The target was a bacterial DNA-binding response regulator, possibly a single domain of it, and the binder was a nanobody.

Target sequence: MEKQEESRLLTVLSDRELEVLRQVALGFTSREISEKLALSPKTVDTYRQRAMEKLGLSHRSDLIRFALRAGLLENDA

Starting nanobody: QVQLQESGGGLVQAGGSLRLSCAASGSTSSIIDMGWYRQAPGKQREFVAISDDRMIVYAGSVKGRFTISRDNAKNTVYLQMNSLEPEDTAVYYCNVEVNDEEYWGQGTQVTVSA

The site combined a basic patch (target Arg48, Arg60 and Arg65), polar His59 and Ser61, and hydrophobic Leu26, Ile64 and Leu68. Numbering runs sequentially along each chain and follows no antibody scheme. All structures and binding outcomes here were computed, and none came from an assay. Each step began from the parent, the best design up to that point.

## Step 1: I50R/E102D

Binder Ile50 rested against target Ser61 and Ile64, and binder Glu102 formed a salt bridge with target Arg48. Predicted binding was greatly reduced, and no reliable pose emerged. Arginine probably fitted poorly in a partly hydrophobic spot near target Arg60.

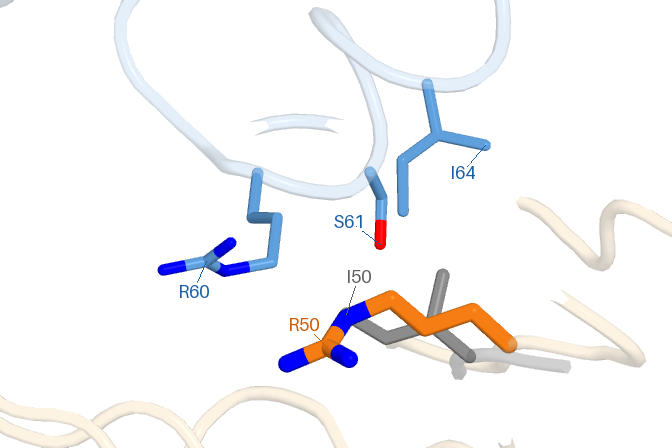
I50R beside target Arg60, Ser61 and Ile64, with the old side chain gray, the new one orange and target residues blue. Here and below, any dashes link polar atoms that lie close in one sampled model; only those that persist from model to model count as bonds in the text.

## Step 2: D33E/D52H

In the binder, Asp33 paired with target Arg60 and Asp52 hydrogen-bonded to target Ser61. The variant came out far behind in the prediction. It could not be placed with confidence, leaving the responsible change unclear.

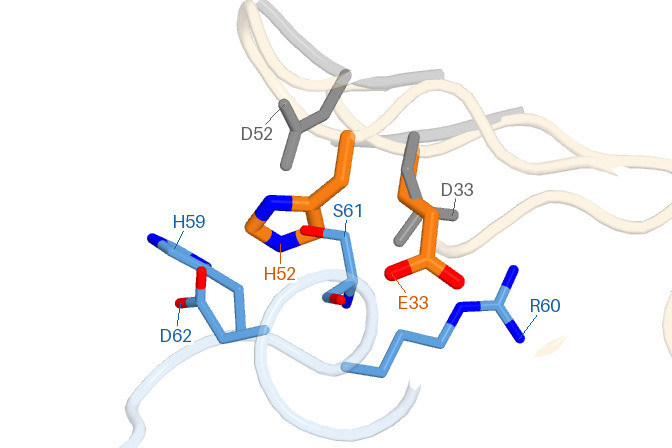
D33E/D52H laid onto the parent's pose, near target Arg60 and Ser61.

## Step 3: D33Q/M55L

Binder Asp33 bridged to target Arg60, while binder Met55 lay across target Ser61, Asp62 and Arg65. This pair was predicted to bind far worse. No dependable pose resulted, though removing an acid beside a basic patch may have contributed.

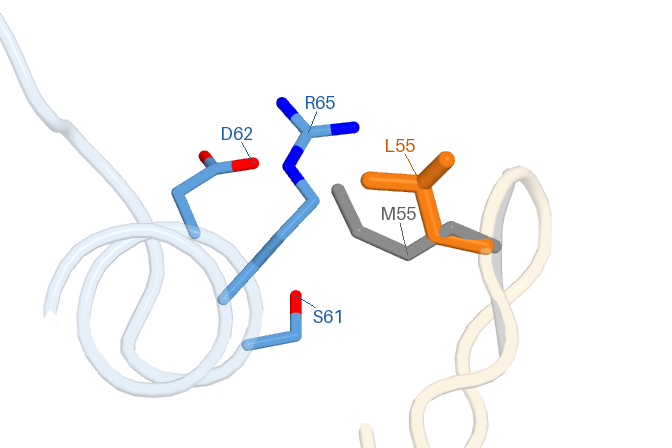
M55L laid onto the parent's pose, with target Ser61, Asp62 and Arg65.

## Step 4: N95R/E97W

Both CDR3 residues held target Arg60, Asn95 by a hydrogen bond and Glu97 by packing and a salt bridge. The changes were predicted to destabilize the complex severely. The pose was uncertain, but added bulk and positive charge plausibly suited that arginine badly.

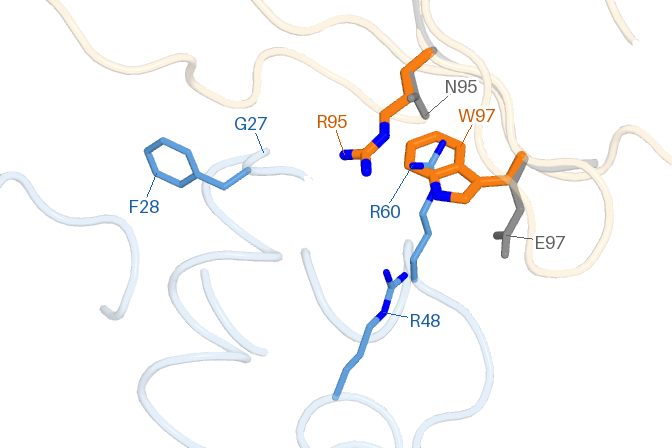
N95R/E97W laid onto the parent's pose, near target Arg48 and Arg60.

## Step 5: I32S/D100N

Binder Ile32 only grazed target His59, and binder Asp100 had no lasting contact. Predicted binding improved, and this became the parent. Neither new residue engaged the target steadily, but binder Trp104 gained a hydrogen bond to the target's Gly27 backbone, and binder Glu97 lost its bridge to target Arg60. These contacts did not readily explain the gain.

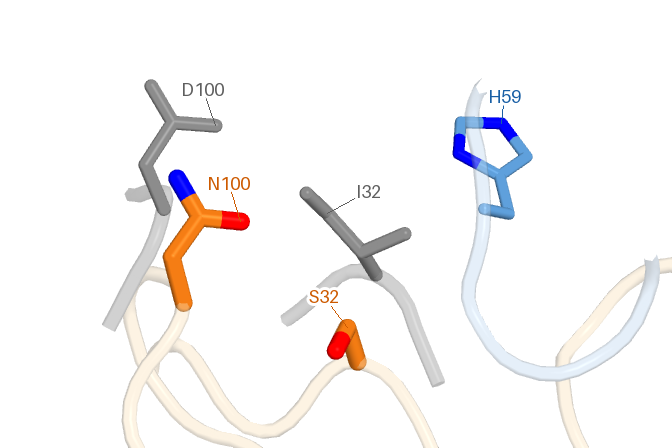
I32S/D100N with target His59.

## Step 6: I50V/E102R

Binder Ile50 contacted target Ser61 and Ile64, and binder Glu102 paired with target Arg48. Predicted binding was essentially unchanged, so the parent stayed. The valine kept target Ile64, while the arginine lay against target Gly27 and the like-charged Arg60. That packing and a new hydrogen bond from binder Tyr37 to target Arg60 may have offset the poorer electrostatics.

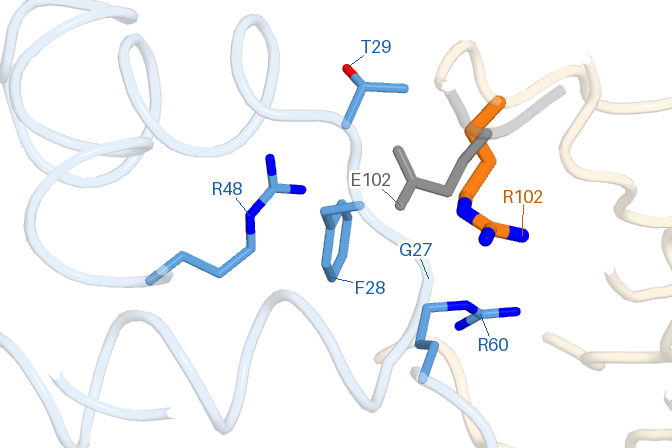
E102R with target Gly27, Arg48 and Arg60.

## Step 7: D33Q/Y58E/V96I

Binder Asp33 bridged to target Arg60, and binder Tyr58 and Val96 brushed target Leu68 and Arg60, respectively. The design was predicted to bind much worse and found no clear pose. It shared D33Q with step 3, which cast suspicion on that change without isolating it.

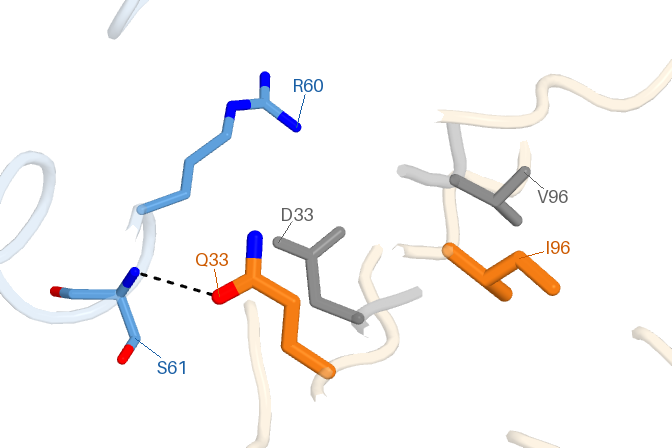
D33Q/V96I near target Arg60 and Ser61.

## Step 8: N95Q/E102D

In CDR3, Asn95 hydrogen-bonded to target Arg60 and Glu102 paired with target Arg48. The variant came out ahead in the prediction and was carried forward. Binder Asp102 now bridged to both arginines, and binder Gln95 leaned on target Arg60, which also gained a hydrogen bond with binder Tyr37. Binder Asp33 gave up its salt bridge and bonded to the target's Ser61 backbone. The shorter acid at 102 seemed to take over the job of balancing target Arg60.

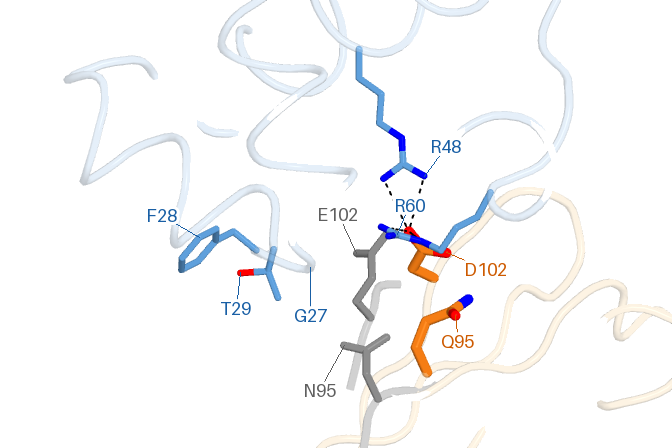
N95Q/E102D with target Arg48 and Arg60.

## Step 9: D33L/Q95S

Binder Asp33 bonded to the target's Ser61 backbone, and binder Gln95 lay against target Arg60. Predicted binding was sharply reduced. The nanobody shifted, with the leucine on target Ser61 and Ile64 and the new serine out of steady contact. Leucine's side chain cannot hydrogen-bond, which may have encouraged the slide.

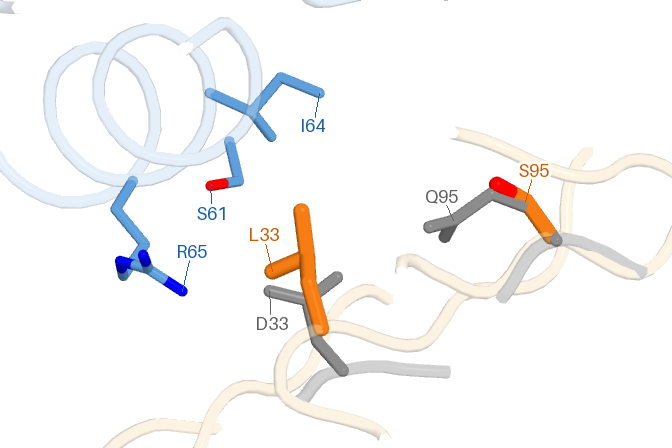
D33L/Q95S near target Ser61, Ile64 and Arg65, with the parent laid onto the new pose.

## Step 10: I50T/N100K/D102V

Binder Ile50 covered target Arg60, Ser61 and Ile64; in CDR3, Asn100 hydrogen-bonded to target His59 and Asp102 bridged target Arg48 and Arg60. The changes were predicted to destabilize the complex greatly. Threonine and valine made only glancing contacts, and lysine none that lasted. Losing packing and polar pairing together probably explained the drop.

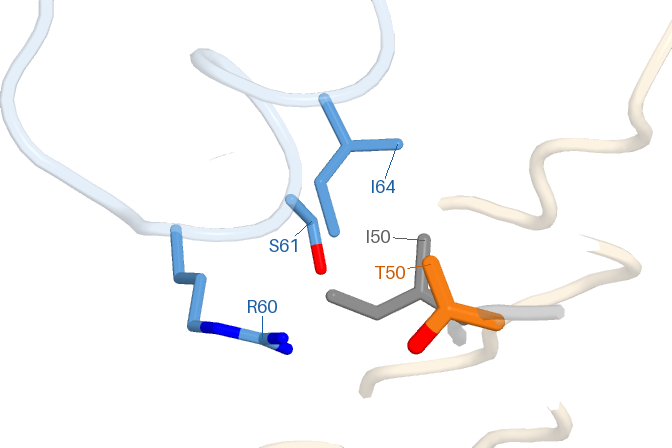
I50T with target Arg60, Ser61 and Ile64.

## Step 11: D33P/I50V

Binder Asp33 held the target's Ser61 backbone, and binder Ile50 sat on target Arg60, Ser61 and Ile64. The result came out far behind in the prediction. Proline met target His59 without replacing the hydrogen bond, valine fell short of target Arg60, and binder Asn100 lost its bond to target His59. Since I50V was tolerated in step 6, albeit in another background, proline seemed the likelier cause.

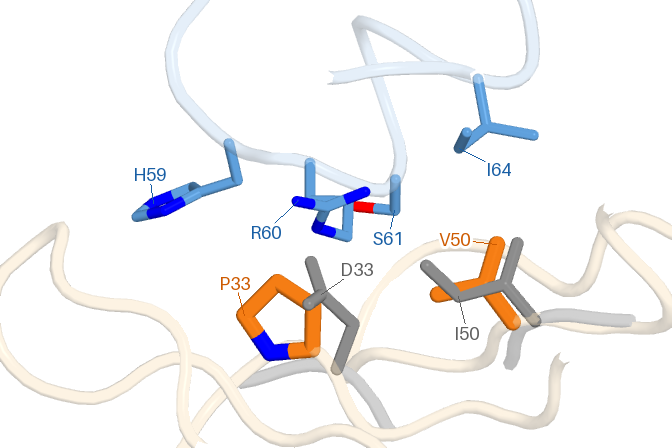
D33P/I50V with target His59, Arg60, Ser61 and Ile64.

## Step 12: D33S/I56P/Q95N

In the binder, Asp33 bonded to target Ser61, Ile56 had no persistent contact, and Gln95 rested on target Arg60. This design was predicted to bind better and became the parent. Binder Ser33 and Asn95 touched the target only lightly, and Pro56 made no steady contact. However, target Arg65 gained a salt bridge with binder Asp52 and a hydrogen bond to the binder's Met55 backbone, while binder Glu97 settled against target Arg60. Proline may have shaped CDR2 favorably, although no variant isolated it.

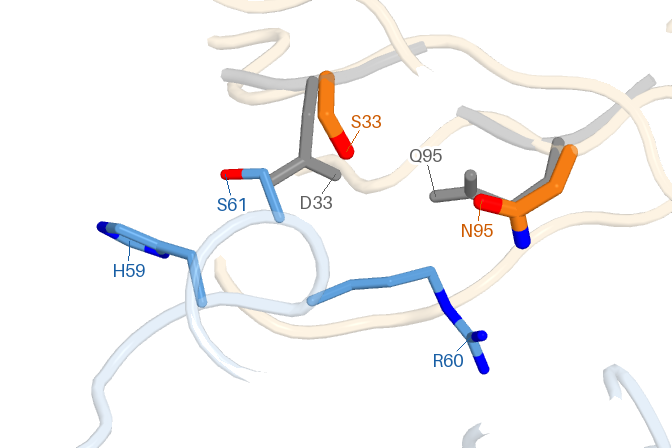
D33S/Q95N with target His59, Arg60 and Ser61.

## Step 13: V57T/E97K

Binder Val57 leaned on target Arg65, while binder Glu97 lay against target His59 and Arg60 and bonded to the latter's backbone. Predicted binding was heavily reduced, with no trustworthy pose. Reversing a charge beside the basic patch was a plausible cause.

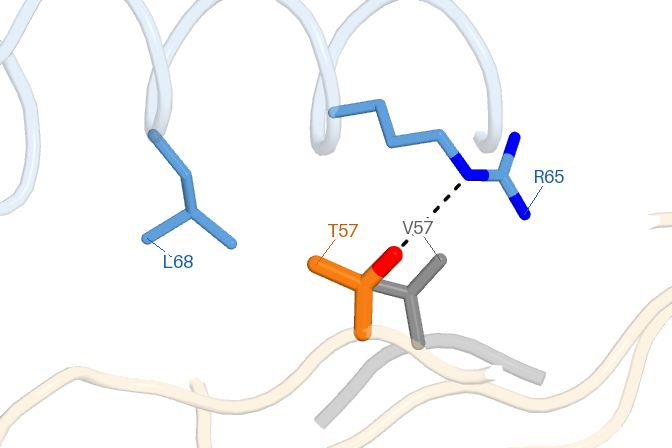
V57T with target Arg65 and Leu68.

## Step 14: D52Y/R54N/N95Q

Binder Asp52 and Arg54 both hydrogen-bonded to target Ser61 and paired with target Arg65 and Asp62, respectively; binder Asn95 grazed target Arg60. The variant was predicted to bind far worse. Tyrosine lay on target His59 and Ser61, glutamine reached target Arg60, and binder Asn54 disengaged. The added packing apparently could not replace CDR2's polar network.

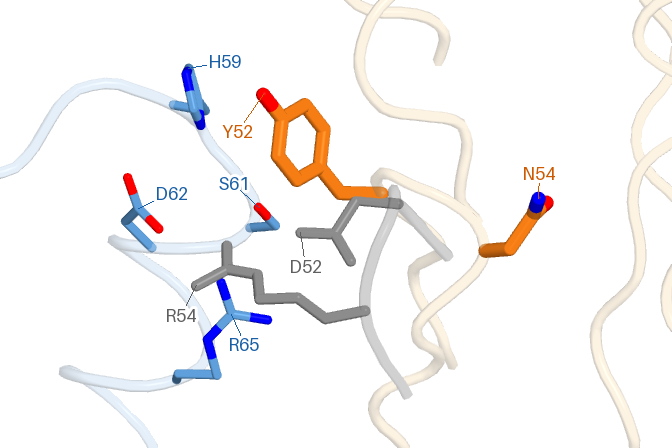
D52Y/R54N with target His59, Ser61, Asp62 and Arg65.

## Step 15: D52H/E97D

Binder Asp52 engaged target Ser61 and Arg65, and binder Glu97 reached the target's Arg60 backbone. The pair came out far behind in the prediction and had no settled pose. Histidine removed an acid, and aspartate may have been too short at 97.

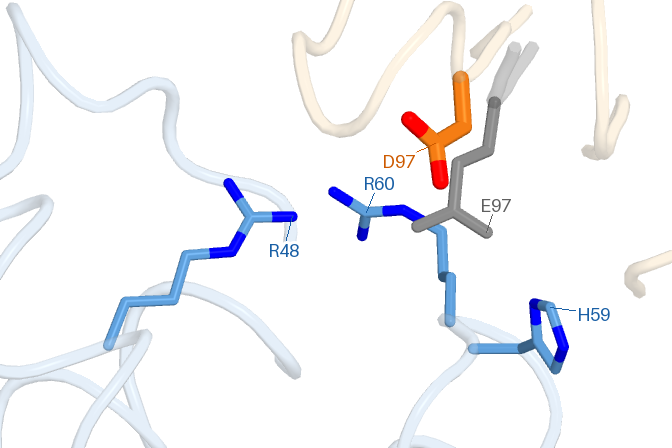
E97D with target Arg48, His59 and Arg60.

## Step 16: N95Y/N100H/D102R

In CDR3, Asn95 brushed target Arg60, Asn100 bonded to target His59, and Asp102 bridged target Arg48 and Arg60. The changes were predicted to destabilize the complex strongly, and the pose was unresolved. Arginine at 102 had been tolerated in step 6, so tyrosine's bulk or the loss of the better-connected aspartate may have mattered here.

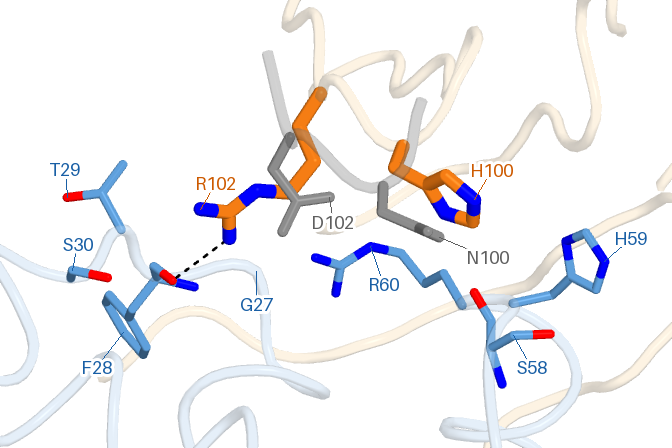
N100H/D102R near target Gly27, Thr29, His59 and Arg60.

## Step 17: D52Y/Y58H/E97I

In the binder, Asp52 held target Ser61 and Arg65, Tyr58 skimmed target Leu68, and Glu97 contacted target His59 and Arg60. Predicted binding was greatly reduced. In a shifted pose, the new tyrosine hydrogen-bonded to target Ser61 and Arg65, histidine bonded to target Asp76, and isoleucine rested on target Arg60. These contacts seemingly did not make up for the lost acids.

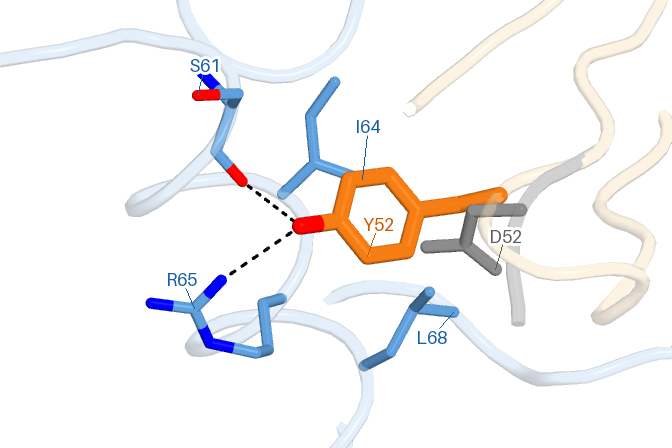
D52Y with target Ser61, Ile64, Arg65 and Leu68, the parent laid onto the new pose.

## Step 18: S33Q/R54K

Binder Ser33 lightly touched target Arg60 and Ser61, while binder Arg54 bonded to target Ser61, paired with target Asp62 and lay against target Arg65. The variant was predicted to bind worse. Glutamine packed against target Arg60 and Ser61, and lysine kept the salt bridge but lost the hydrogen bond, suggesting that arginine offered more than charge.

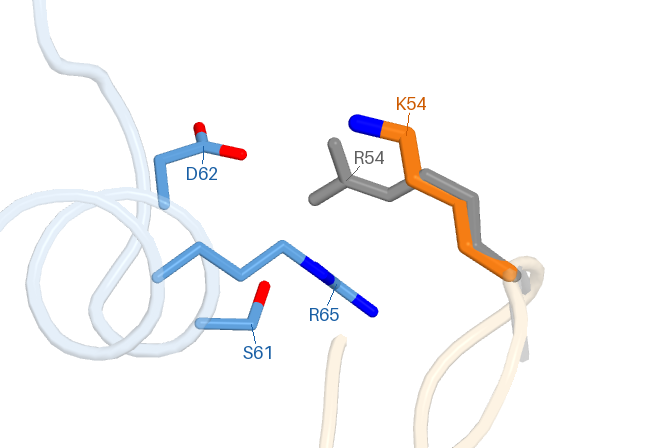
R54K with target Ser61, Asp62 and Arg65.

## Step 19: S32T/D52P/N95R

In the binder, Ser32 rested on target His59, Asp52 held target Ser61 and Arg65, and Asn95 grazed target Arg60. The design came out far behind in the prediction, without a credible pose. Losing the acid and placing a positive charge near target Arg60 could each have contributed.

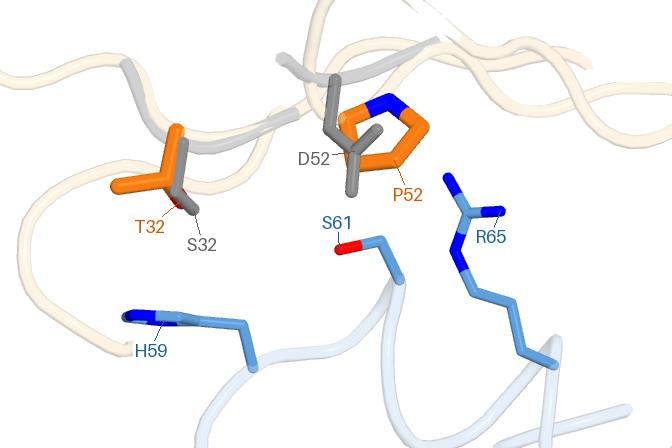
S32T/D52P laid onto the parent's pose, with target His59, Ser61 and Arg65.

## What the target wanted

The best design came from step 12 and carried I32S/D33S/I56P/D100N/E102D, position 95 having returned to asparagine. It was predicted to bind far better than the start, with a confidently modelled interface.

Final nanobody: QVQLQESGGGLVQAGGSLRLSCAASGSTSSISSMGWYRQAPGKQREFVAISDDRMPVYAGSVKGRFTISRDNAKNTVYLQMNSLEPEDTAVYYCNVEVNNEDYWGQGTQVTVSA

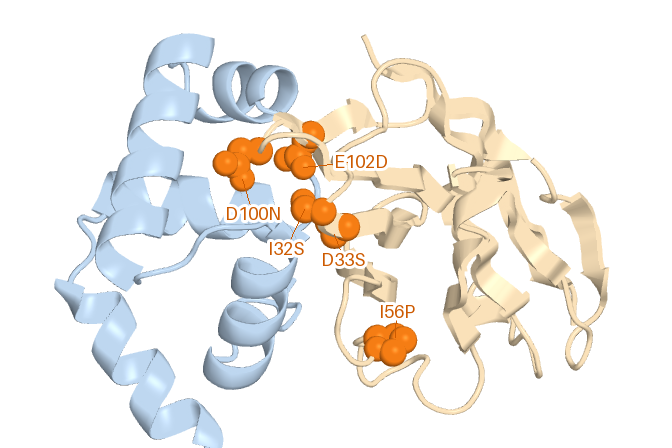
The final complex, with the target pale blue, the binder pale orange and side chains that differ from the start as orange spheres.

The predictions favored binder acids facing the target's arginines: Asp102 at Arg48 and Arg60, Glu97 at Arg60, and Asp52 at Arg65. Around these, they favored binder Arg54 against target Ser61 and Asp62, and binder Asn100 against target His59. Hydrophobic binder Ile50 and Phe47 covered target Ile64, while framework Tyr37, Arg45 and Trp104, which were never varied, held the target's Gly27 loop.

Modest polar side chains fared best at binder positions 33 (serine or aspartate) and 95 (asparagine or glutamine). The predictions disfavored designs that replaced binder Asp52 or Glu97, put arginine or threonine at 50, or put arginine or tyrosine at 95. Every step combined changes, so these preferences for single positions remained inferences.